User: The target is cyanate hydratase: MSRLDVTEKIITAKVMKGLKWADVAAKLNLSKEWVTAACLGQMTLNAEQAKIIAEIFDLSDEDQKWLMVTPCKGSLPTAVPTDPLIYRFYEMINVYGTTIKQLIHEEFGDGIMSAIDFKMDLQRVADPMGDRVNIVLNGKFLPYKQF
The starting binder is a nanobody: QVQLQESGGGLVQAGGSLRLSCAASGGTDSIYAMAWFRQAPGKAREFAAGILWFSGRTDYEDSVKGRFTISRDNAKNTMYLQMNSLKPEDTAVYYCAADVNDYSNTVSGEELYDYWGKGTQVTVSS

This is the structural model for those sequences.
């Protein structure tokens, strides 16, 4: 059994019980963005969190232990995403990545935006022409240091 | 330890406006969300408006939507509540609250908030 098998069990239970990621996250008092990432095998849960998730998704004690194991980050099966929704984020980086780099470096200097010291807020925004997906990404700027 | 200080309360005629302020000091780098709660005489304290600090996303109790506007000034670590078209039922003690330990996507749960101000009285005369 692997961590991936536990992720499939979680997804199956979510479907069968009609659960929503936001409601699962509320039981942990954490963001839906972080809790969903953890449930999909991209973050480590502590013992208390793993117990709550195991109860929600009807997981065994063995499955629960897997939730606390440091995961392999990056679960997409290919370098170029094939899922249409995920691909659009890949396309955005192809078109705007150099723009983002130019603007960040101009403002902050040589460095990167952390995805570790990081927060995300994903929301549906009402619009008469069709509702929009709004995503706020907030990451610490980390400069390259001389050494 | 986050410390919260409300100001701007007072007496106003129905239809009038007030602007409340809440200045945060101390470990303010850890603030995840801030909110205004209010307690009318003889009633339970209830959520009025809240804001996620890092994104600026706001939420409002239905009875105040369109009349109240919550905002923040990150440089001053200060939250504001602009209250317009005030009604006598808005009369309450208004409390500022800060969440530093819970990272919930909602801002409306009273149990999420670790630090509370002393409150400021708002009285709306008819």
């Amino acid at each position: 059994m692997s961590r991936l098998d536990v992720t499939e069990k979680i997804i199956t239970a979510k479907v069968m019980k009609g659960l929503k990621w936001a409601d699962v996250a509320a039981k942990l008092n954490l963001s839906k963005e972080w809790v969903t990432a953890a449930c999909l095998g991209q973050m480590t849960l502590n013992a208390e969190q793993a117990k709550i998730i195991a109860e929600i998704f009807d997981l065994s004690d063995e499955d629960q232990k897997w939730l606390m194991v440091t995961p392999c980050k990056g679960s997409l099966p290919t370098a170029v995403p094939t899922d249409p929704l995920i691909y659009r984020f890949y396309e955005m980086i192809n078109v705007y990545g150099t723009t983002i780099k130019q603007l960040i470096h101009e403002e902050f200097g040589d460095g990167i935006m952390s995805a570790i010291d990081f927060k995300m807020d994903l929301q549906r925004v009402a619009d008469p022409m069709g509702d929009r997906v709004n995503i706020v990404l907030n990451g610490k700027f980390l400069p390259y240091k001389q050494f | 330890q986050v410390q919260l200080q409300e100001s701007g309360g007072g007496l106003v005629q129905a239809g009038g406006s007030l602007r409340l302020s809440c200045a945060a000091s101390g470990g303010t780098d850890s603030i995840y969300a801030m909110a205004w709660f209010r307690q009318a005489p003889g009633k339970a304290r209830e959520f009025a408006a809240g804001i996620l600090w890092f994104s600026g996303r706001t939420d409002y109790e239905d009875s105040v939507k369109g009349r109240f506007t919550i905002s923040r000034d990150n440089a001053k670590n200060t939250m504001y509540l602009q209250m317009n078209s005030l009604k006598p039922e808005d009369t309450a003690v208004y409390y500022c609250a800060a969440d530093v330990n819970d990272y919930s996507n909602t801002v409306s749960g009273e149990e999420l908030y670790d630090y509370w101000g002393k409150g400021t009285q708002v009285t709306v005369s008819s």
Where do they meet?

Model: The binder's CDR2 lies against target strand residues K119, M120, D121, Q123, V136 and N138, with CDR1 also reaching K119. CDR3 meets the target's N29–S31 loop and helical K32 and E33. Numbering is sequential along each chain, not an antibody scheme. All structures and binding effects here are computed, not measured. Each mutant changes the incumbent, the best binder so far.

User: Binder L52 touches target D121, R57 salt-bridges D121 and touches Q123, and N105 touches S31 and hydrogen-bonds to E33 and K32's backbone. In which direction does L52A/R57V/N105H push binding?

Model: Sharply downward, in the prediction. No reliable pose emerges. Losing the salt bridge may contribute, but the changes cannot be separated.

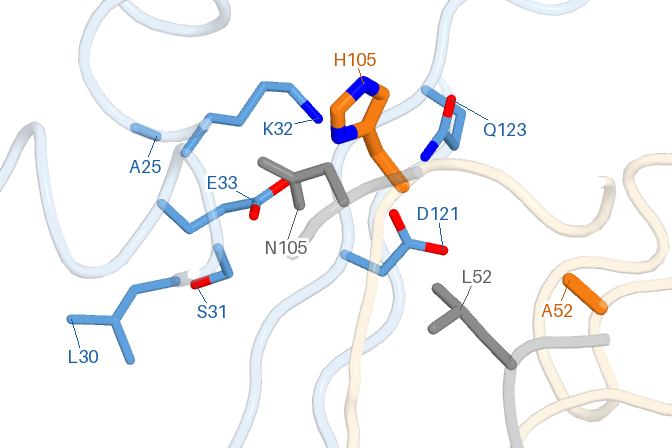
N105H and L52A near target S31, K32, E33 and D121, with old side chains gray, new ones orange and target residues blue. The close-ups each come from a single predicted structure, whose polar contacts are dashed; the discussion ignores those that don't recur across predictions.

User: Binder Y103 makes backbone-to-backbone hydrogen bonds with target N29 and S31 and rests against L30. Could Y103F give a tighter hold?

Model: No, the predicted hold stays similar, and the incumbent remains. Phenylalanine keeps those contacts, so the hydroxyl seems dispensable.

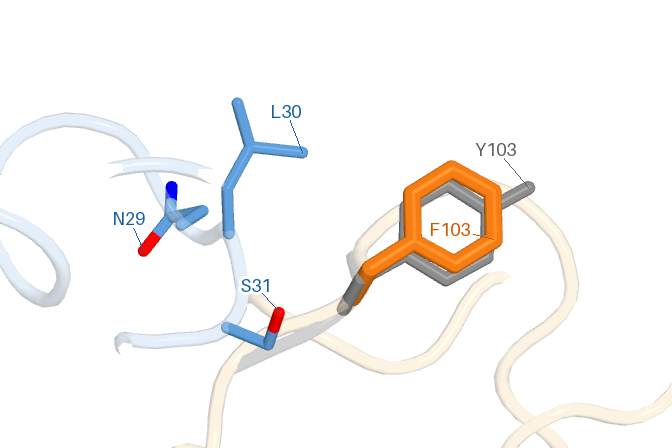
Y103F beside target N29, L30 and S31.

User: Binder S55 hydrogen-bonds to target D121 and touches V136. Would you expect S55D to loosen the hold?

Model: Yes, the predicted hold loosens greatly, with no dependable pose. A carboxylate beside D121 probably replaces a hydrogen bond with repulsion.

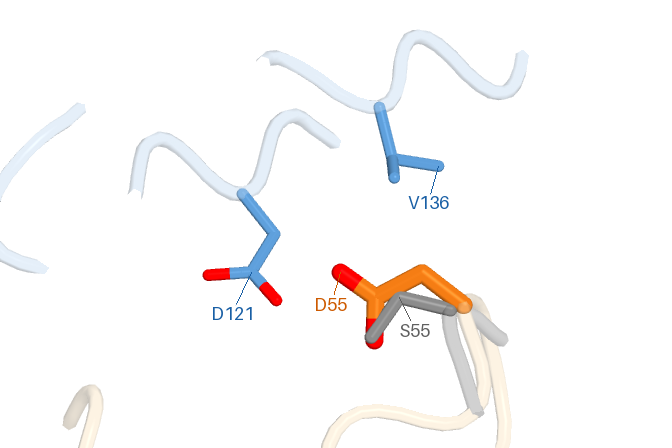
S55D overlaid on the earlier pose, near target D121 and V136.

User: In which direction does R57T alone push binding, given that arginine's salt bridge to target D121 and contact with Q123?

Model: Steeply downward, as modelled, leaving the placement uncertain. Short, neutral threonine cannot form the salt bridge, which this design probably relies on.

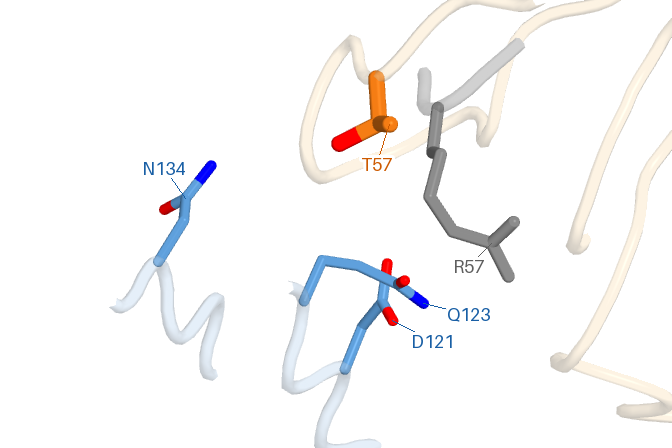
R57T near target D121, Q123 and N134.

User: Back at binder Y103, which pairs with the target loop's backbone and touches L30, could Y103H tighten the hold?

Model: Yes, a tighter hold is predicted, making this the incumbent. H103 keeps the backbone bonds but loses L30. Binder N105 trades its bond to target K32's backbone for one to M120's, and binder S55 lets go of D121. These contacts do not readily explain the gain.

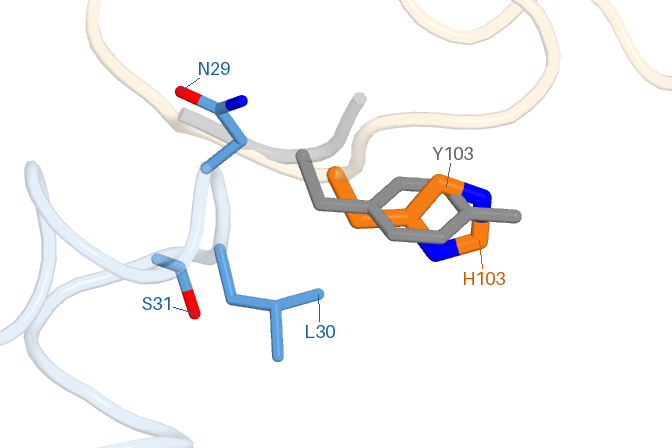
Y103H beside target N29, L30 and S31.

User: Binder R57 still salt-bridges target D121 and touches Q123. Would you expect R57S to loosen the hold?

Model: Yes, drastically in the prediction, with no credible pose. With binder S55 already detached from D121, the salt bridge may be especially hard to spare.

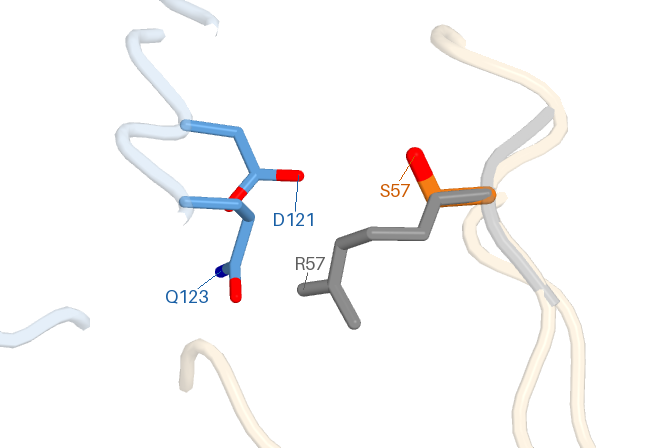
R57S overlaid on the earlier pose, near target D121 and Q123.

User: Binder L52 and R57 both contact target D121, while N105 touches S31 and bonds to E33 and M120's backbone. In which direction does L52I/R57S/N105S push binding?

Model: Upward, by prediction, and this becomes the incumbent. I52 only grazes target D121, but S57 hydrogen-bonds to it and touches Q123, and S55 regains its D121 bond. S105 rests against target K32 and bonds to its backbone. Two serine hydroxyls may stand in for the salt bridge. Since R57S fares badly alone, its effect apparently depends on one or both accompanying changes.

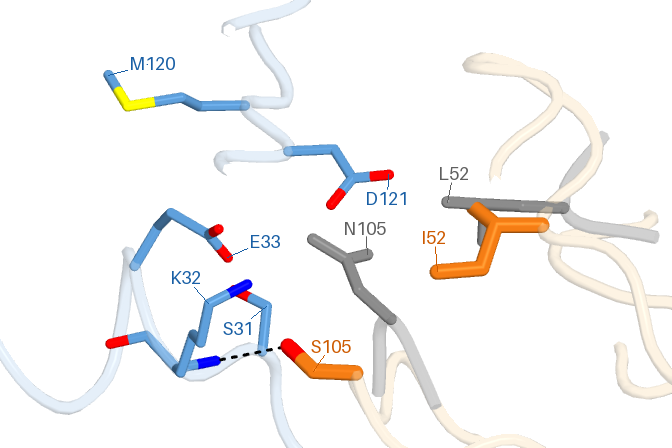
N105S and L52I near target S31, K32, E33, M120 and D121.

User: Binder S55 again bonds to target D121 and touches V136. Could S55L give a tighter hold?

Model: No, the computed hold is far looser, with no settled pose. Leucine might suit a valine neighbor, but it cannot hydrogen-bond to D121 and may crowd the site.

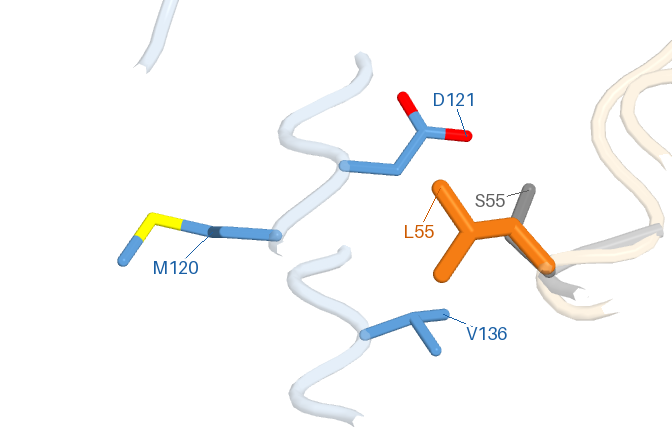
S55L overlaid on the earlier pose, near target M120, D121 and V136.

User: Binder F54 lies across target K119, M120, D121, V136 and N138; D102 touches N29; S105 bonds to K32's backbone. Would you expect F54L/D102E/S105Y to loosen the hold?

Model: Yes, a large loss is predicted, and the pose is unresolved. Leucine may cover the strands less well than a flat ring, though the other changes could be responsible.

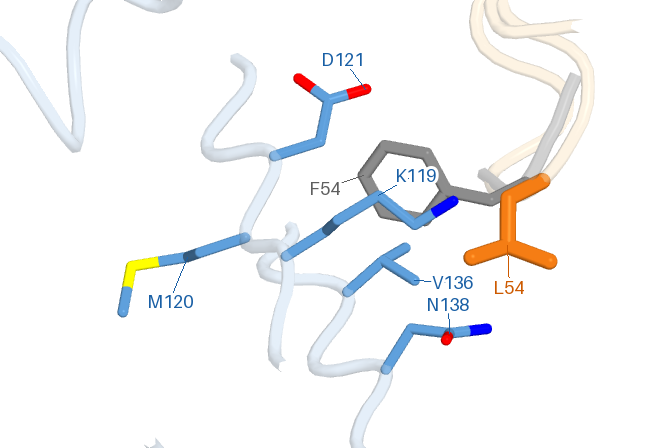
F54L overlaid on the earlier pose, near target K119, M120, D121, V136 and N138.

User: Binder Y32 touches target K119, F54 covers the strands, and S104 touches N29. In which direction does Y32L/F54D/S104V push binding?

Model: Far downward, computationally, without a trustworthy pose. Removing two aromatic rings and adding negative charge near target D121 are both plausible causes.

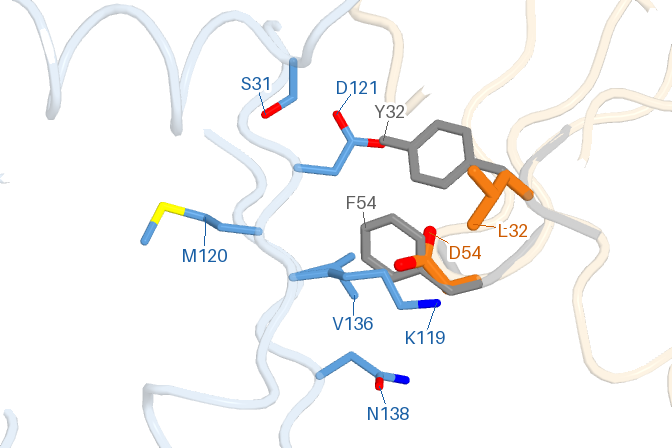
F54D and Y32L overlaid on the earlier pose, near target K119, M120, D121 and V136.

User: With binder F54 on the strands, S55 bonded to target D121 and S104 against N29, could F54M/S55R/S104D tighten the hold?

Model: No, a much looser hold is expected, and no clear pose appears. Arginine complements D121 in charge but may be too long here, and the ring is lost too.

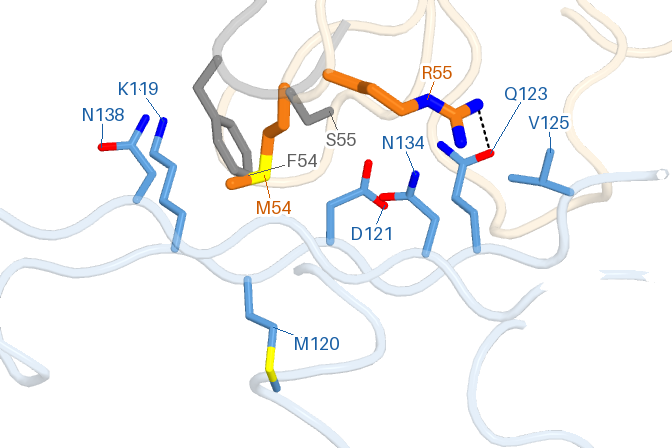
F54M and S55R near target K119, M120, D121 and Q123.

User: Binder D102 and S104 touch target N29, while G109 has no steady contact. Would you expect D102G/S104G/G109R to loosen the hold?

Model: Yes, the modelled hold loosens. R109 bonds to target A26's backbone, but both glycines merely brush the target loop. Lost packing and a floppier CDR3 may outweigh the new bond.

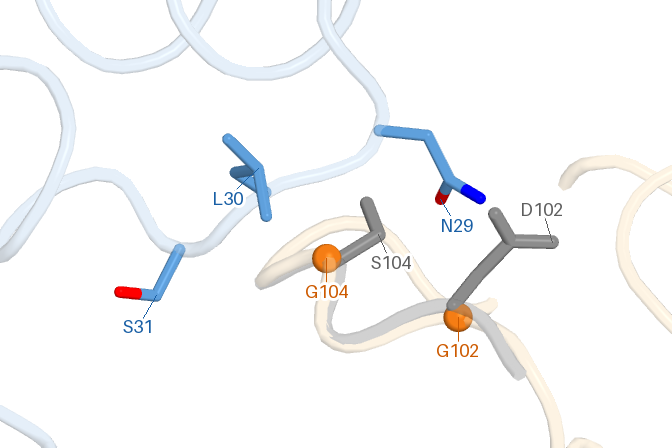
S104G and D102G beside target N29, L30 and S31.

User: Binder D102 touches target N29, H103 pairs with the N29 and S31 backbone, and S105 bonds to K32's. In which direction does D102T/H103G/S105Q push binding?

Model: Strongly downward in the model, with no convincing pose. Glycine could make those backbone bonds, but its flexibility may unsettle them; glutamine may also fit poorly.

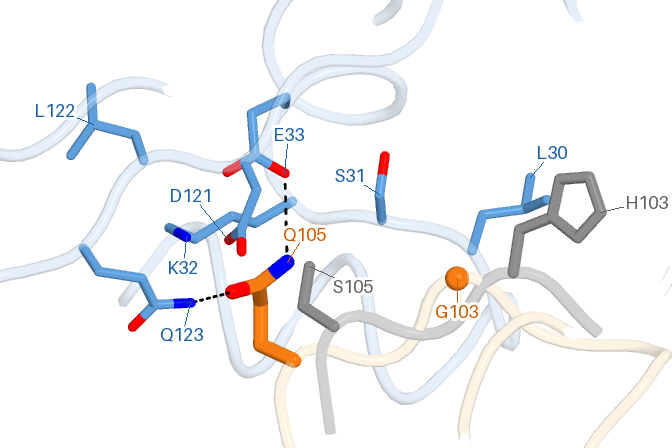
S105Q and H103G near target L30, S31, K32 and E33.

User: Binder F54 covers the strands, S55 bonds to target D121, and L112 touches N29. Could F54G/S55E/L112T give a tighter hold?

Model: No, the predicted hold is much weaker, and the placement is unclear. Stripping the ring and putting another acid beside D121 probably both hurt.

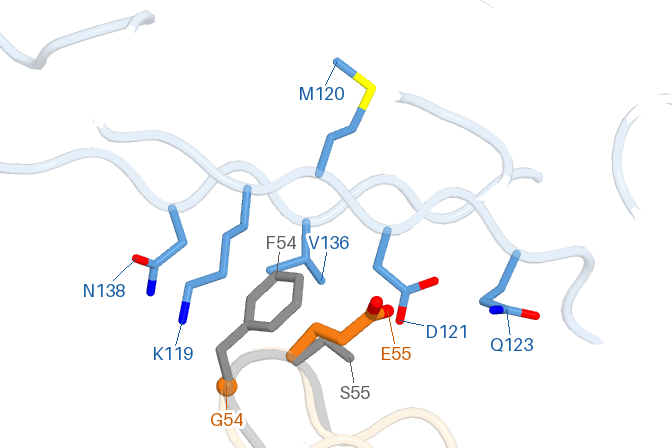
F54G and S55E overlaid on the earlier pose, near target K119, M120, D121 and V136.

User: Binder Y32 touches target K119, D102 touches N29, and H103 pairs with the loop's backbone. Would you expect Y32W/D102T/H103T to loosen the hold?

Model: No, it is predicted to tighten, giving a new incumbent. All three positions keep their partners, so contacts alone do not explain it. Tryptophan may cover more of K119, and branched threonines may steady CDR3, but no change can be credited individually.

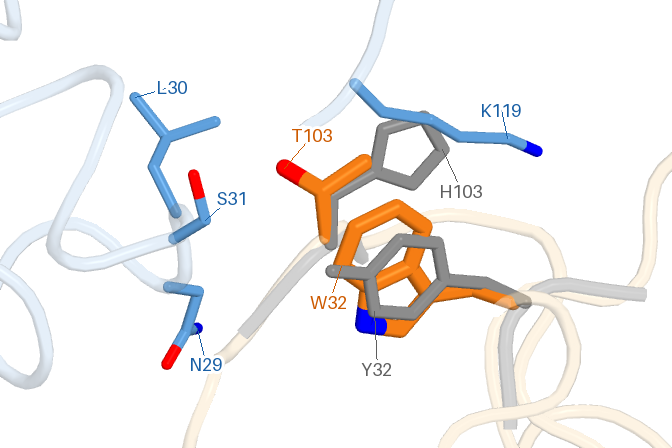
H103T and Y32W near target N29, L30, S31 and K119.

User: Binder I52 grazes target D121, S57 bonds to D121 and touches Q123, and T103 pairs with the loop's backbone. In which direction does I52S/S57R/T103R push binding?

Model: Heavily downward, by prediction, with no firm pose. Restoring arginine at 57 does not suffice in this company, and the cause is unresolved.

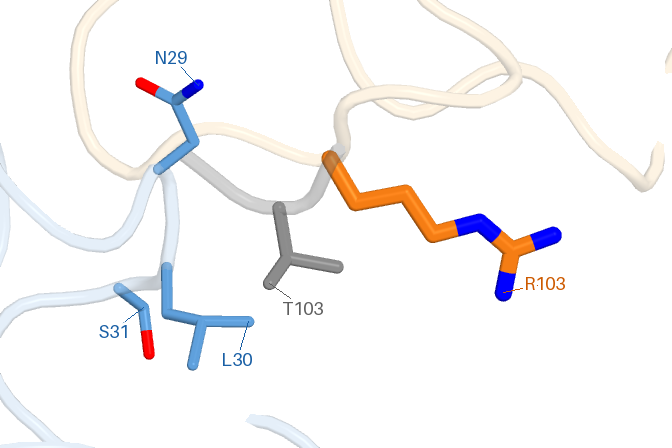
T103R overlaid on the earlier pose, near target N29, L30 and S31.

User: Which design is best overall?

Model: The one carrying Y32W/L52I/R57S/D102T/Y103T/N105S, with a confidently modelled interface and far better predicted binding than the start: QVQLQESGGGLVQAGGSLRLSCAASGGTDSIWAMAWFRQAPGKAREFAAGIIWFSGSTDYEDSVKGRFTISRDNAKNTMYLQMNSLKPEDTAVYYCAADVNTTSSTVSGEELYDYWGKGTQVTVSS

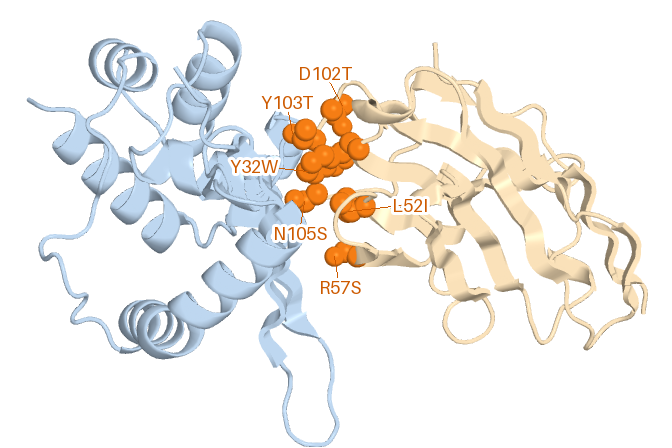
The final complex, target pale blue and binder pale orange, with side chains that differ from the start as orange spheres.

User: What does this target want from a binder?

Model: On the strands, the predictions favor an aromatic residue at binder position 32 against target K119, and F54 spanning K119–D121, V136 and N138, although neither position is changed alone. Target D121 favors hydrogen-bond donors: serine at 55, and at 57 either arginine or, alongside I52 and S105, serine.

At the target loop, binder position 103 pairs through its backbone with N29 and S31, accepting tyrosine, phenylalanine, histidine or threonine. Small polar T102, S104 and S105 suit target N29 and K32.

The predictions argue against acidic or bulky residues at 55 and against shortening R57 on its own. Less certainly, because these changes come in combinations, they disfavor replacing F54 or putting glycine at binder positions 102–104.